A nanobody against an Actinoplanes carboxypeptidase family protein

An arginine stood out in the binding site, a positive charge on a strand with mostly nonpolar residues nearby. The target was a carboxypeptidase family protein from Actinoplanes, possibly a single domain of it, and the binder was a nanobody. All structures and effects on binding were computed, and none was measured.

Target sequence: MARPLTPPTQRAGRVVDTSGRPVPYAIVVIVSGSVPMPEIALRTDADGRFGLRLPPGIFTLRAHGPDGSGDTAVEAGTAGDEIVITITPQTVAEGE

Starting nanobody, numbered sequentially: QVQLQESGGGLVQAGGSLRLSCAASGRTDSIDLMGWFRQAPGTEREFVAAIDVELDIKYYADSVKGRFTISIDKAKNTVYLQMNSLKPEDTAVYYCAAIRYPSIAEYTTYWGQGTQVTVSS

Backbone model:
């Protein structure tokens, strides 16, 4: 009866580094969103691409690569541009 | 199809260490990624660490990088999370996950039952 008015839609994305080059085999997680989502860990392909289904809402996605991470906000619920997440290198804190 | 059994949780003082284990059984030959998520009361389950089974690529949440180390014993199909310099904020139920990626947009996640980690100050 009280069902979502707009079903989840497929969104395409890619993960790139700071030079704009694709980051293959990164993992993408949903950090937060307007609605609860199942735990999702997506993996980019050899060209840095991933896909996911998002219900209407605003979501923060985070990509993790071998050396760094990056976030982006996504508004879902209508047709949208390709999601692009840029990974920036992170310096490991001293203290190992 | 894939069964996961976590162990190694418990109560530890801040600054202490714990080592979690997750043994996988069943159809393990097609698992692409193994890792850990955690959930504190009143929060959504959050990513902690993962390892690509084939390529040995390791991933960490920013909040644990430098303190936690993930590793795998492929002969035993067992993934480990060494947790050092534990903080009260690390208190959560830790869930092992095994993930299969048949295609770019498809994934299947298998979960363990979880193991409690409590870090007291």
């Amino acid at each position: 009866m009280a069902r979502p008015l707009t079903p989840p839609t497929q969104r395409a994305g890619r993960v790139v580094d700071t030079s704009g080059r694709p980051v293959p085999y990164a993992i993408v997680v949903i950090v937060s969103g307007s609605v609860p989502m199942p735990e999702i860990a997506l993996r980019t392909d050899a060209d840095g691409r991933f896909g996911l289904r998002l219900p209407p809402g605003i979501f923060t996605l985070r990509a993790h690569g071998p050396d760094g991470s990056g976030d982006t906000a996504v508004e879902a619920g209508t047709a949208g541009d390709e999601i692009v997440i840029t990974i920036t290198p992170q310096t490991v804190a001293e203290g190992e | 199809q894939v069964q996961l059994q976590e162990s190694g949780g418990g109560l530890v003082q801040a600054g202490g260490s714990l080592r979690l284990s997750c043994a996988a059984s069943g159809r393990t030959d097609s698992i692409d990624l193994m890792g850990w998520f955690r959930q504190a009361p009143g929060t959504e389950r959050e990513f902690v660490a993962a390892i690509d089974v084939e390529l040995d690529i390791k991933y960490y949440a920013d909040s644990v990088k430098g303190r936690f180390t993930i590793s795998i014993d492929k002969a035993k199909n067992t993934v480990y999370l060494q947790m050092n310099s534990l903080k009260p904020e690390d208190t959560a139920v830790y869930y092992c996950a095994a993930i299969r990626y048949p295609s770019i947009a498809e994934y299947t996640t298998y979960w363990g039952q979880g193991t409690q980690v409590t870090v007291s100050s």

Replacements always refer to the binder. Each variant was built on and compared with the parent sequence, the best design up to that point.

The first variant, D32T, L33F, Y59Q and Y107A, had far lower predicted affinity, and no reliable complex emerged. In the parent, CDR2 residue Y59 hydrogen-bonded to the backbone of target Y25 and lay against A26, I27 and H64. In CDR1, L33 touched target I27 and D32 grazed R43, while Y107 in CDR3 covered target I40 and L42. Removing both rings plausibly cost nonpolar contact.

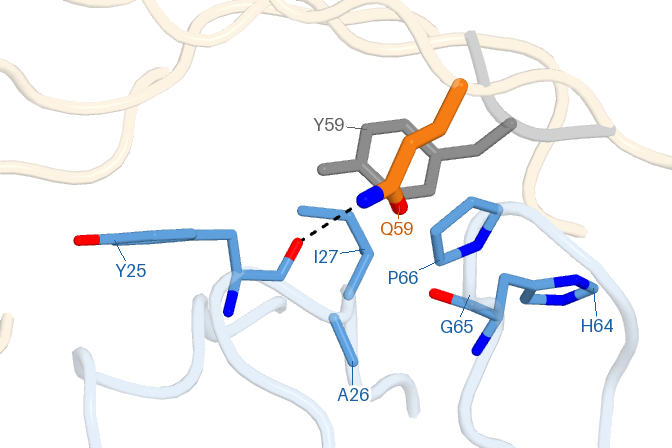
Y59Q near target Y25, I27 and H64, with the old side chain gray, the new one orange and target residues blue. Dashes in these pictures mark polar contacts in a single prediction; the text counts only contacts that most of the models share.

Scoring I99Y, Y101W and Y107H, all in CDR3, suggested better binding. Whereas I99 had only brushed target A41, Y99 rested on I40 and hydrogen-bonded to its backbone. W101 lost the tyrosine's bond to the target A41 backbone but covered I40, L42 and R43, and H107 made no lasting contact. The binder shifted, bringing its framework against target M37, P38 and I40. The larger residues at 99 and 101 may have suited this nonpolar stretch, and the variant became the parent.

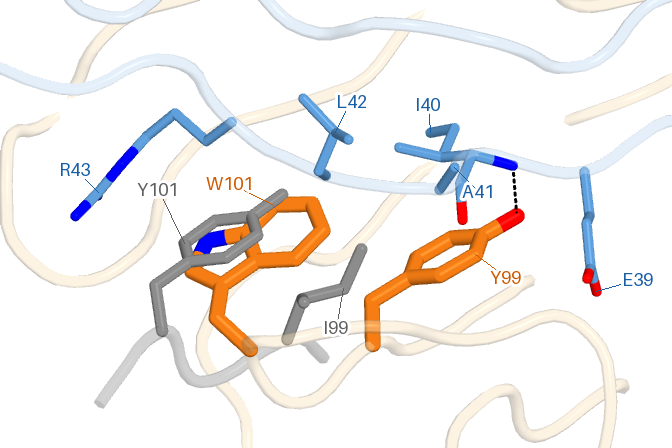
Y101W and I99Y beside target I40, A41, L42 and R43.

Predicted affinity after K58L, W101F and I104P was reduced. The smaller F101 kept target L42 and R43 but no longer reached I40, and the framework lost its new contacts while regaining V29. Position 58 in CDR2 stayed off the target, and P104 in CDR3 only grazed target G51. Reduced coverage around I40 may have mattered in this pose.

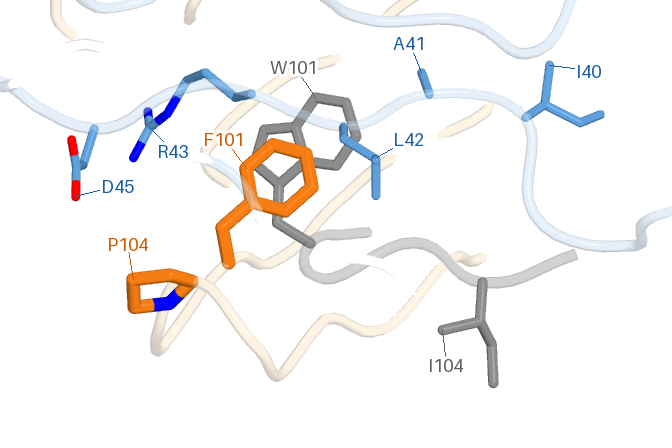
W101F and I104P with target I40, L42, R43 and D45.

With A50G, D52S, S103P and A105T, the binder was expected to bind far worse, and it could not be placed with confidence. D52 in CDR2 had formed a salt bridge with target R43, which neutral serine could not supply. This was the clearest chemical loss, since A50 and S103 had touched the target only lightly and A105 not steadily.

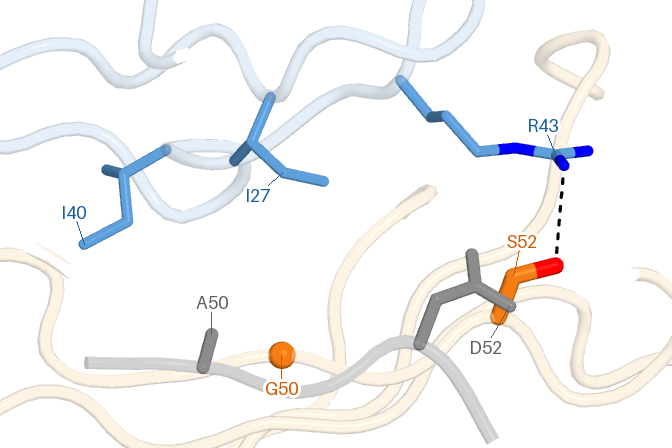
D52S and A50G near target I27, I40 and R43.

Modelled binding, given A50F, D52W, Y99F and A105F, dropped steeply, leaving no dependable pose. The binder again lost the acid facing target R43, along with the Y99 hydroxyl, the likely partner of the target I40 backbone. Large rings in place of alanines may also have crowded the interface.

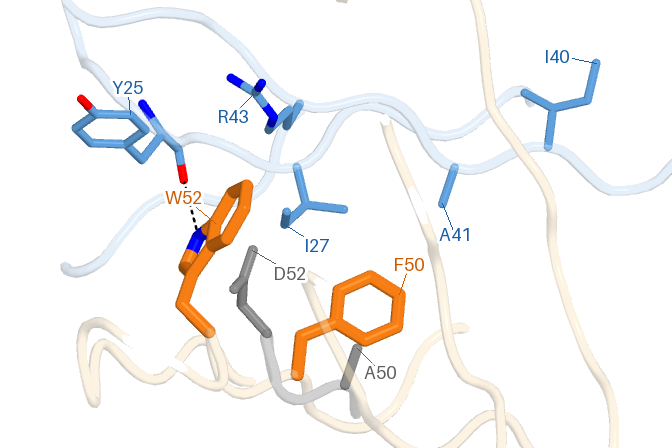
D52W and A50F near target Y25, I27, I40 and R43.

For I57W, Y59M, W101Y and S103M, the prediction was a large decline from the parent sequence, without a credible complex. I57 in CDR2 had leaned on target Y25, and methionine offered neither the flat ring nor the hydroxyl of neighboring Y59. Tyrosine at 101 had been accommodated in the starting design, making it a less likely cause.

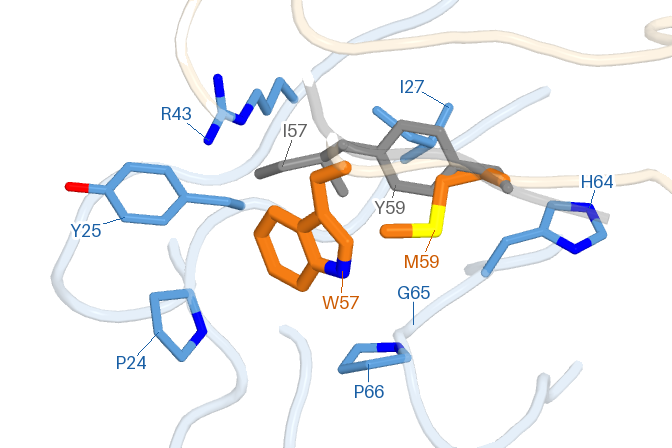
Y59M and I57W beside target Y25, I27, H64 and P66.

The next variant carried D52Q, Y59S and I104R. Computed affinity worsened greatly, and the placement was uncertain. Glutamine lacked the charge to pair with target R43, and serine was probably too short to span Y25, I27 and H64 as Y59 had. I104 had no steady contact to lose.

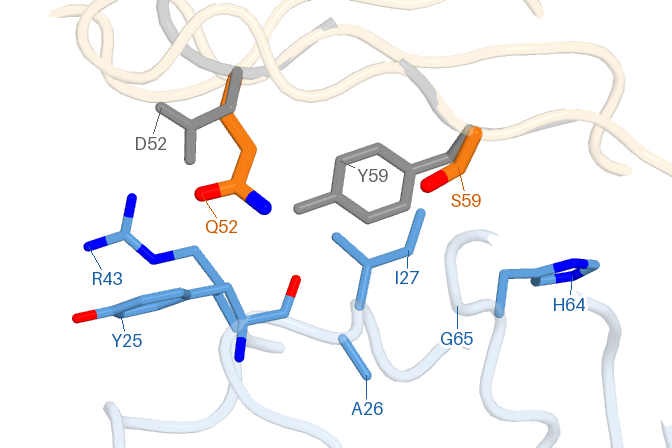
Y59S and D52Q, laid onto the parent's pose, with target Y25, I27, R43 and H64.

Scoring W101N, S103Q and T109K, all in CDR3, suggested much poorer binding and gave no trustworthy pose. Small, polar asparagine was probably a poor substitute for the ring that covered target I40, L42 and R43. T109 had skimmed target E39 and I40, and any attraction between the lysine and E39 did not appear to compensate.

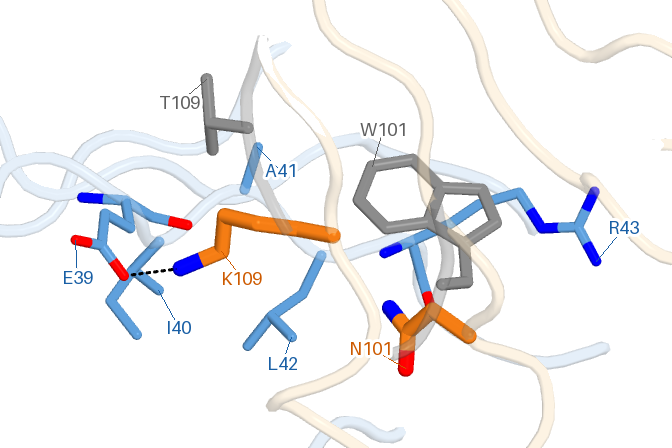
W101N and T109K near target E39, I40, L42 and R43.

Predicted affinity after L55W, I57Y, Y99F and T109Y was sharply reduced, with no well-defined complex. L55 and I57 in CDR2 had both rested on target Y25, and larger rings may not have fitted there together. The Y99 hydroxyl facing the target I40 backbone was also removed again.

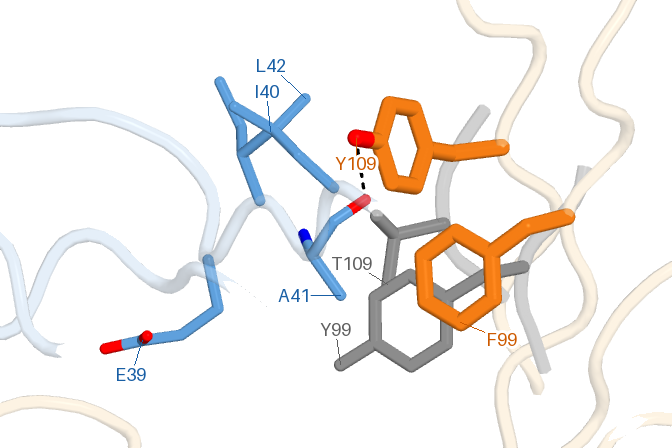
T109Y and Y99F near target E39, I40, A41 and L42.

If L33F, I104K and A105V were made, the binder was predicted to bind far worse, and its position was unresolved. L33 had been in slight contact with target I27 and I40, and the other two residues had no steady partners, so the contacts did not explain the decline. L33F also featured in the first variant, hinting at limited room there.

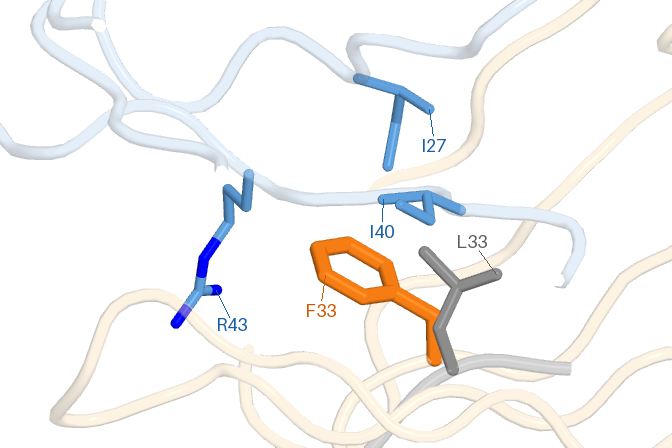
L33F near target I27, I40 and R43.

Modelled binding, given L55R, W101F, A105S and H107S, rose. The two serines gained hydrogen bonds at previously idle CDR3 positions, S105 to target Q10 and S107 to the A41 backbone. S105 also touched target G51. The binder shifted, so that I104 met target D45 and R49 and L33 returned to I27, while framework F37 left P38, E39 and I40. F101 retained target L42 and R43. R55 still lay on target Y25, although it brought a like charge near R43. The new CDR3 contacts plausibly outweighed that repulsion, and this variant became the parent.

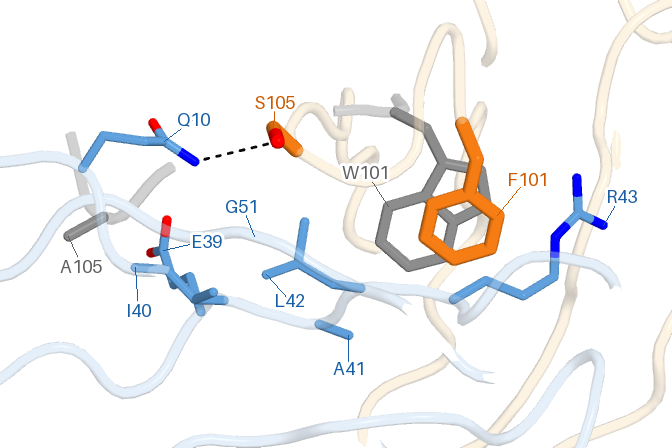
W101F and A105S with target Q10, L42, R43 and G51.

For I57Y, Y59V and F101Y, the prediction was a large decline from the parent sequence. V59 still touched target I27, H64 and G65 but could not hydrogen-bond to the Y25 backbone. Position 57 moved from target P66 to Y25. As the pose shifted, Y101 gained a bond to the target A41 backbone and S107 lost its own. The result suggested that nonpolar contact alone was insufficient at 59.

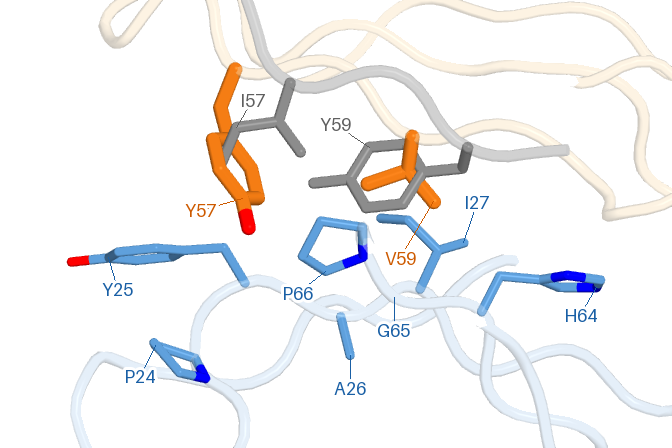
Y59V and I57Y beside target Y25, I27, H64 and P66.

Next came R55Q, I104L and T109R, with which computed affinity worsened. Q55 stayed on target Y25 without the like charge near R43, and R109 only grazed P38 and E39. L104 kept target D45, R49 and F50 but lost the backbone-to-backbone hydrogen bond that I104 had made with G51. Leucine, lacking the branch near the backbone, may have held the loop less firmly.

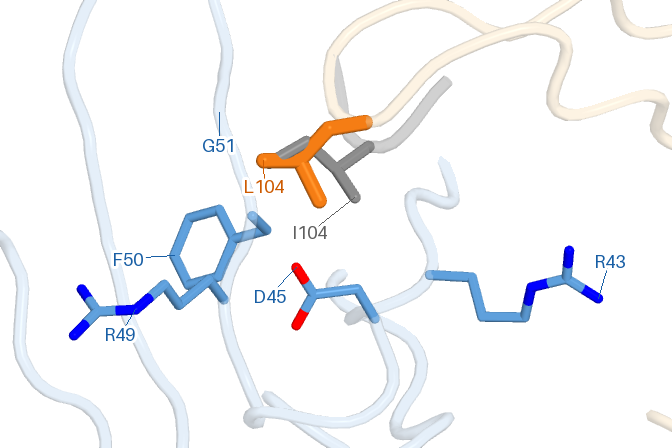
I104L with target D45, R49, F50 and G51.

Scoring I57L, Y99I and S105G suggested poorer binding. L57 and I99 kept only faint contact with target P66 and A41, respectively, and G105 lost both Q10 and G51. The pose shifted and I104 came away from target D45, R49 and F50, consistent with glycine loosening this part of CDR3.

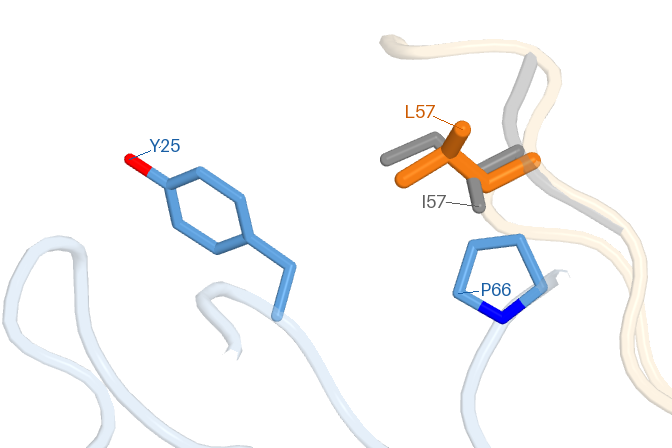
I57L near target Y25 and P66.

Predicted affinity after V53I, I104P and T109G was improved. P104 gave up target R49 and F50 but kept D45 and the backbone bond with G51, while F101 additionally reached I27. Neither I53 in CDR2 nor G109 had a steady contact. Proline may have stiffened a loop already seated against G51, as it had not been when I104P appeared in the third variant, but the replacement was never tested alone. This variant became the parent.

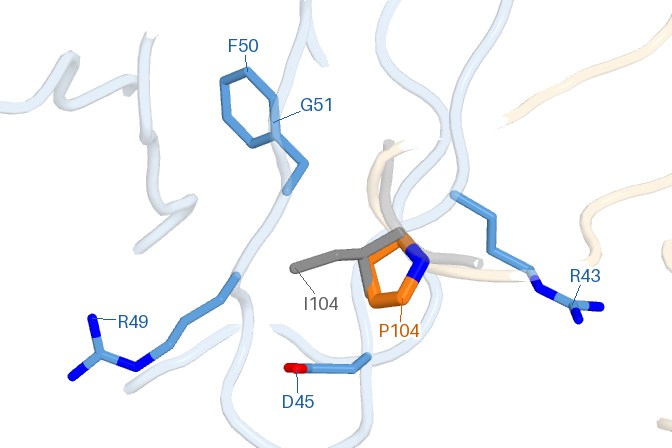
I104P with target D45, R49, F50 and G51.

With D32E, Y59G and S107G, the binder was expected to bind far worse, and no convincing pose remained. The glycines removed the Y59 side chain from target Y25, I27, H64 and G65, and the S107 hydroxyl from beside the A41 backbone. Glutamate preserved the charge of D32 next to target R43 but lengthened the side chain.

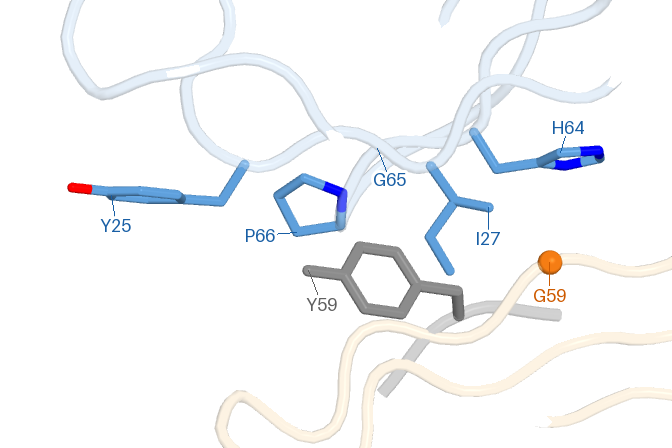
Y59G beside target Y25, I27, H64 and G65.

The best design was therefore the fifteenth variant, which carried V53I, L55R, I99Y, Y101F, I104P, A105S, Y107S and T109G relative to the start. It had a confidently modelled interface and was predicted to bind far better than the starting nanobody.

Final sequence: QVQLQESGGGLVQAGGSLRLSCAASGRTDSIDLMGWFRQAPGTEREFVAAIDIERDIKYYADSVKGRFTISIDKAKNTVYLQMNSLKPEDTAVYYCAAYRFPSPSESTGYWGQGTQVTVSS

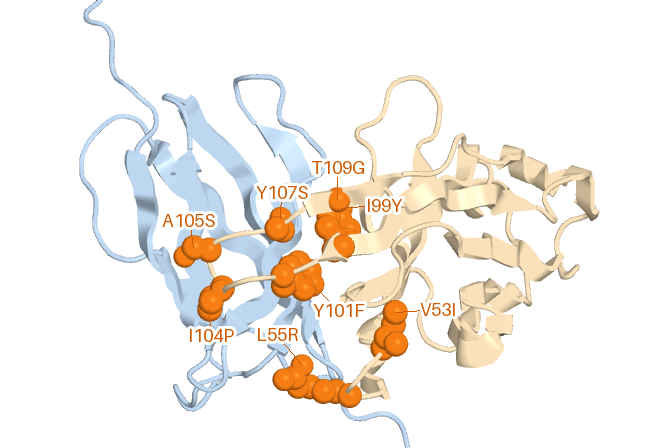
The final complex, with the target pale blue, the binder pale orange and side chains that differ from the start as orange spheres.

The predictions favored an acid at binder position 52 to pair with target R43, and a tyrosine at 59 to cover I27 and H64 while bonding to the Y25 backbone. Every variant that replaced either fared far worse. In CDR3 they favored tyrosine at 99, bonded to the target backbone at E39 or I40, and an aromatic ring at 101 over L42 and R43. They also favored serines at 105 and 107, against target G51 and the A41 backbone, with proline at 104 suiting that arrangement. Framework residues completed the interface, including R45 and W111 on target E39, F47 on H64 and D62 bonded to S69.

The predictions disfavored larger rings at binder positions 33 and 57, a small polar residue at 101, replacement of S103 and loss of backbone hydrogen bonds. Because replacements were always made in groups, each of these preferences remained an inference.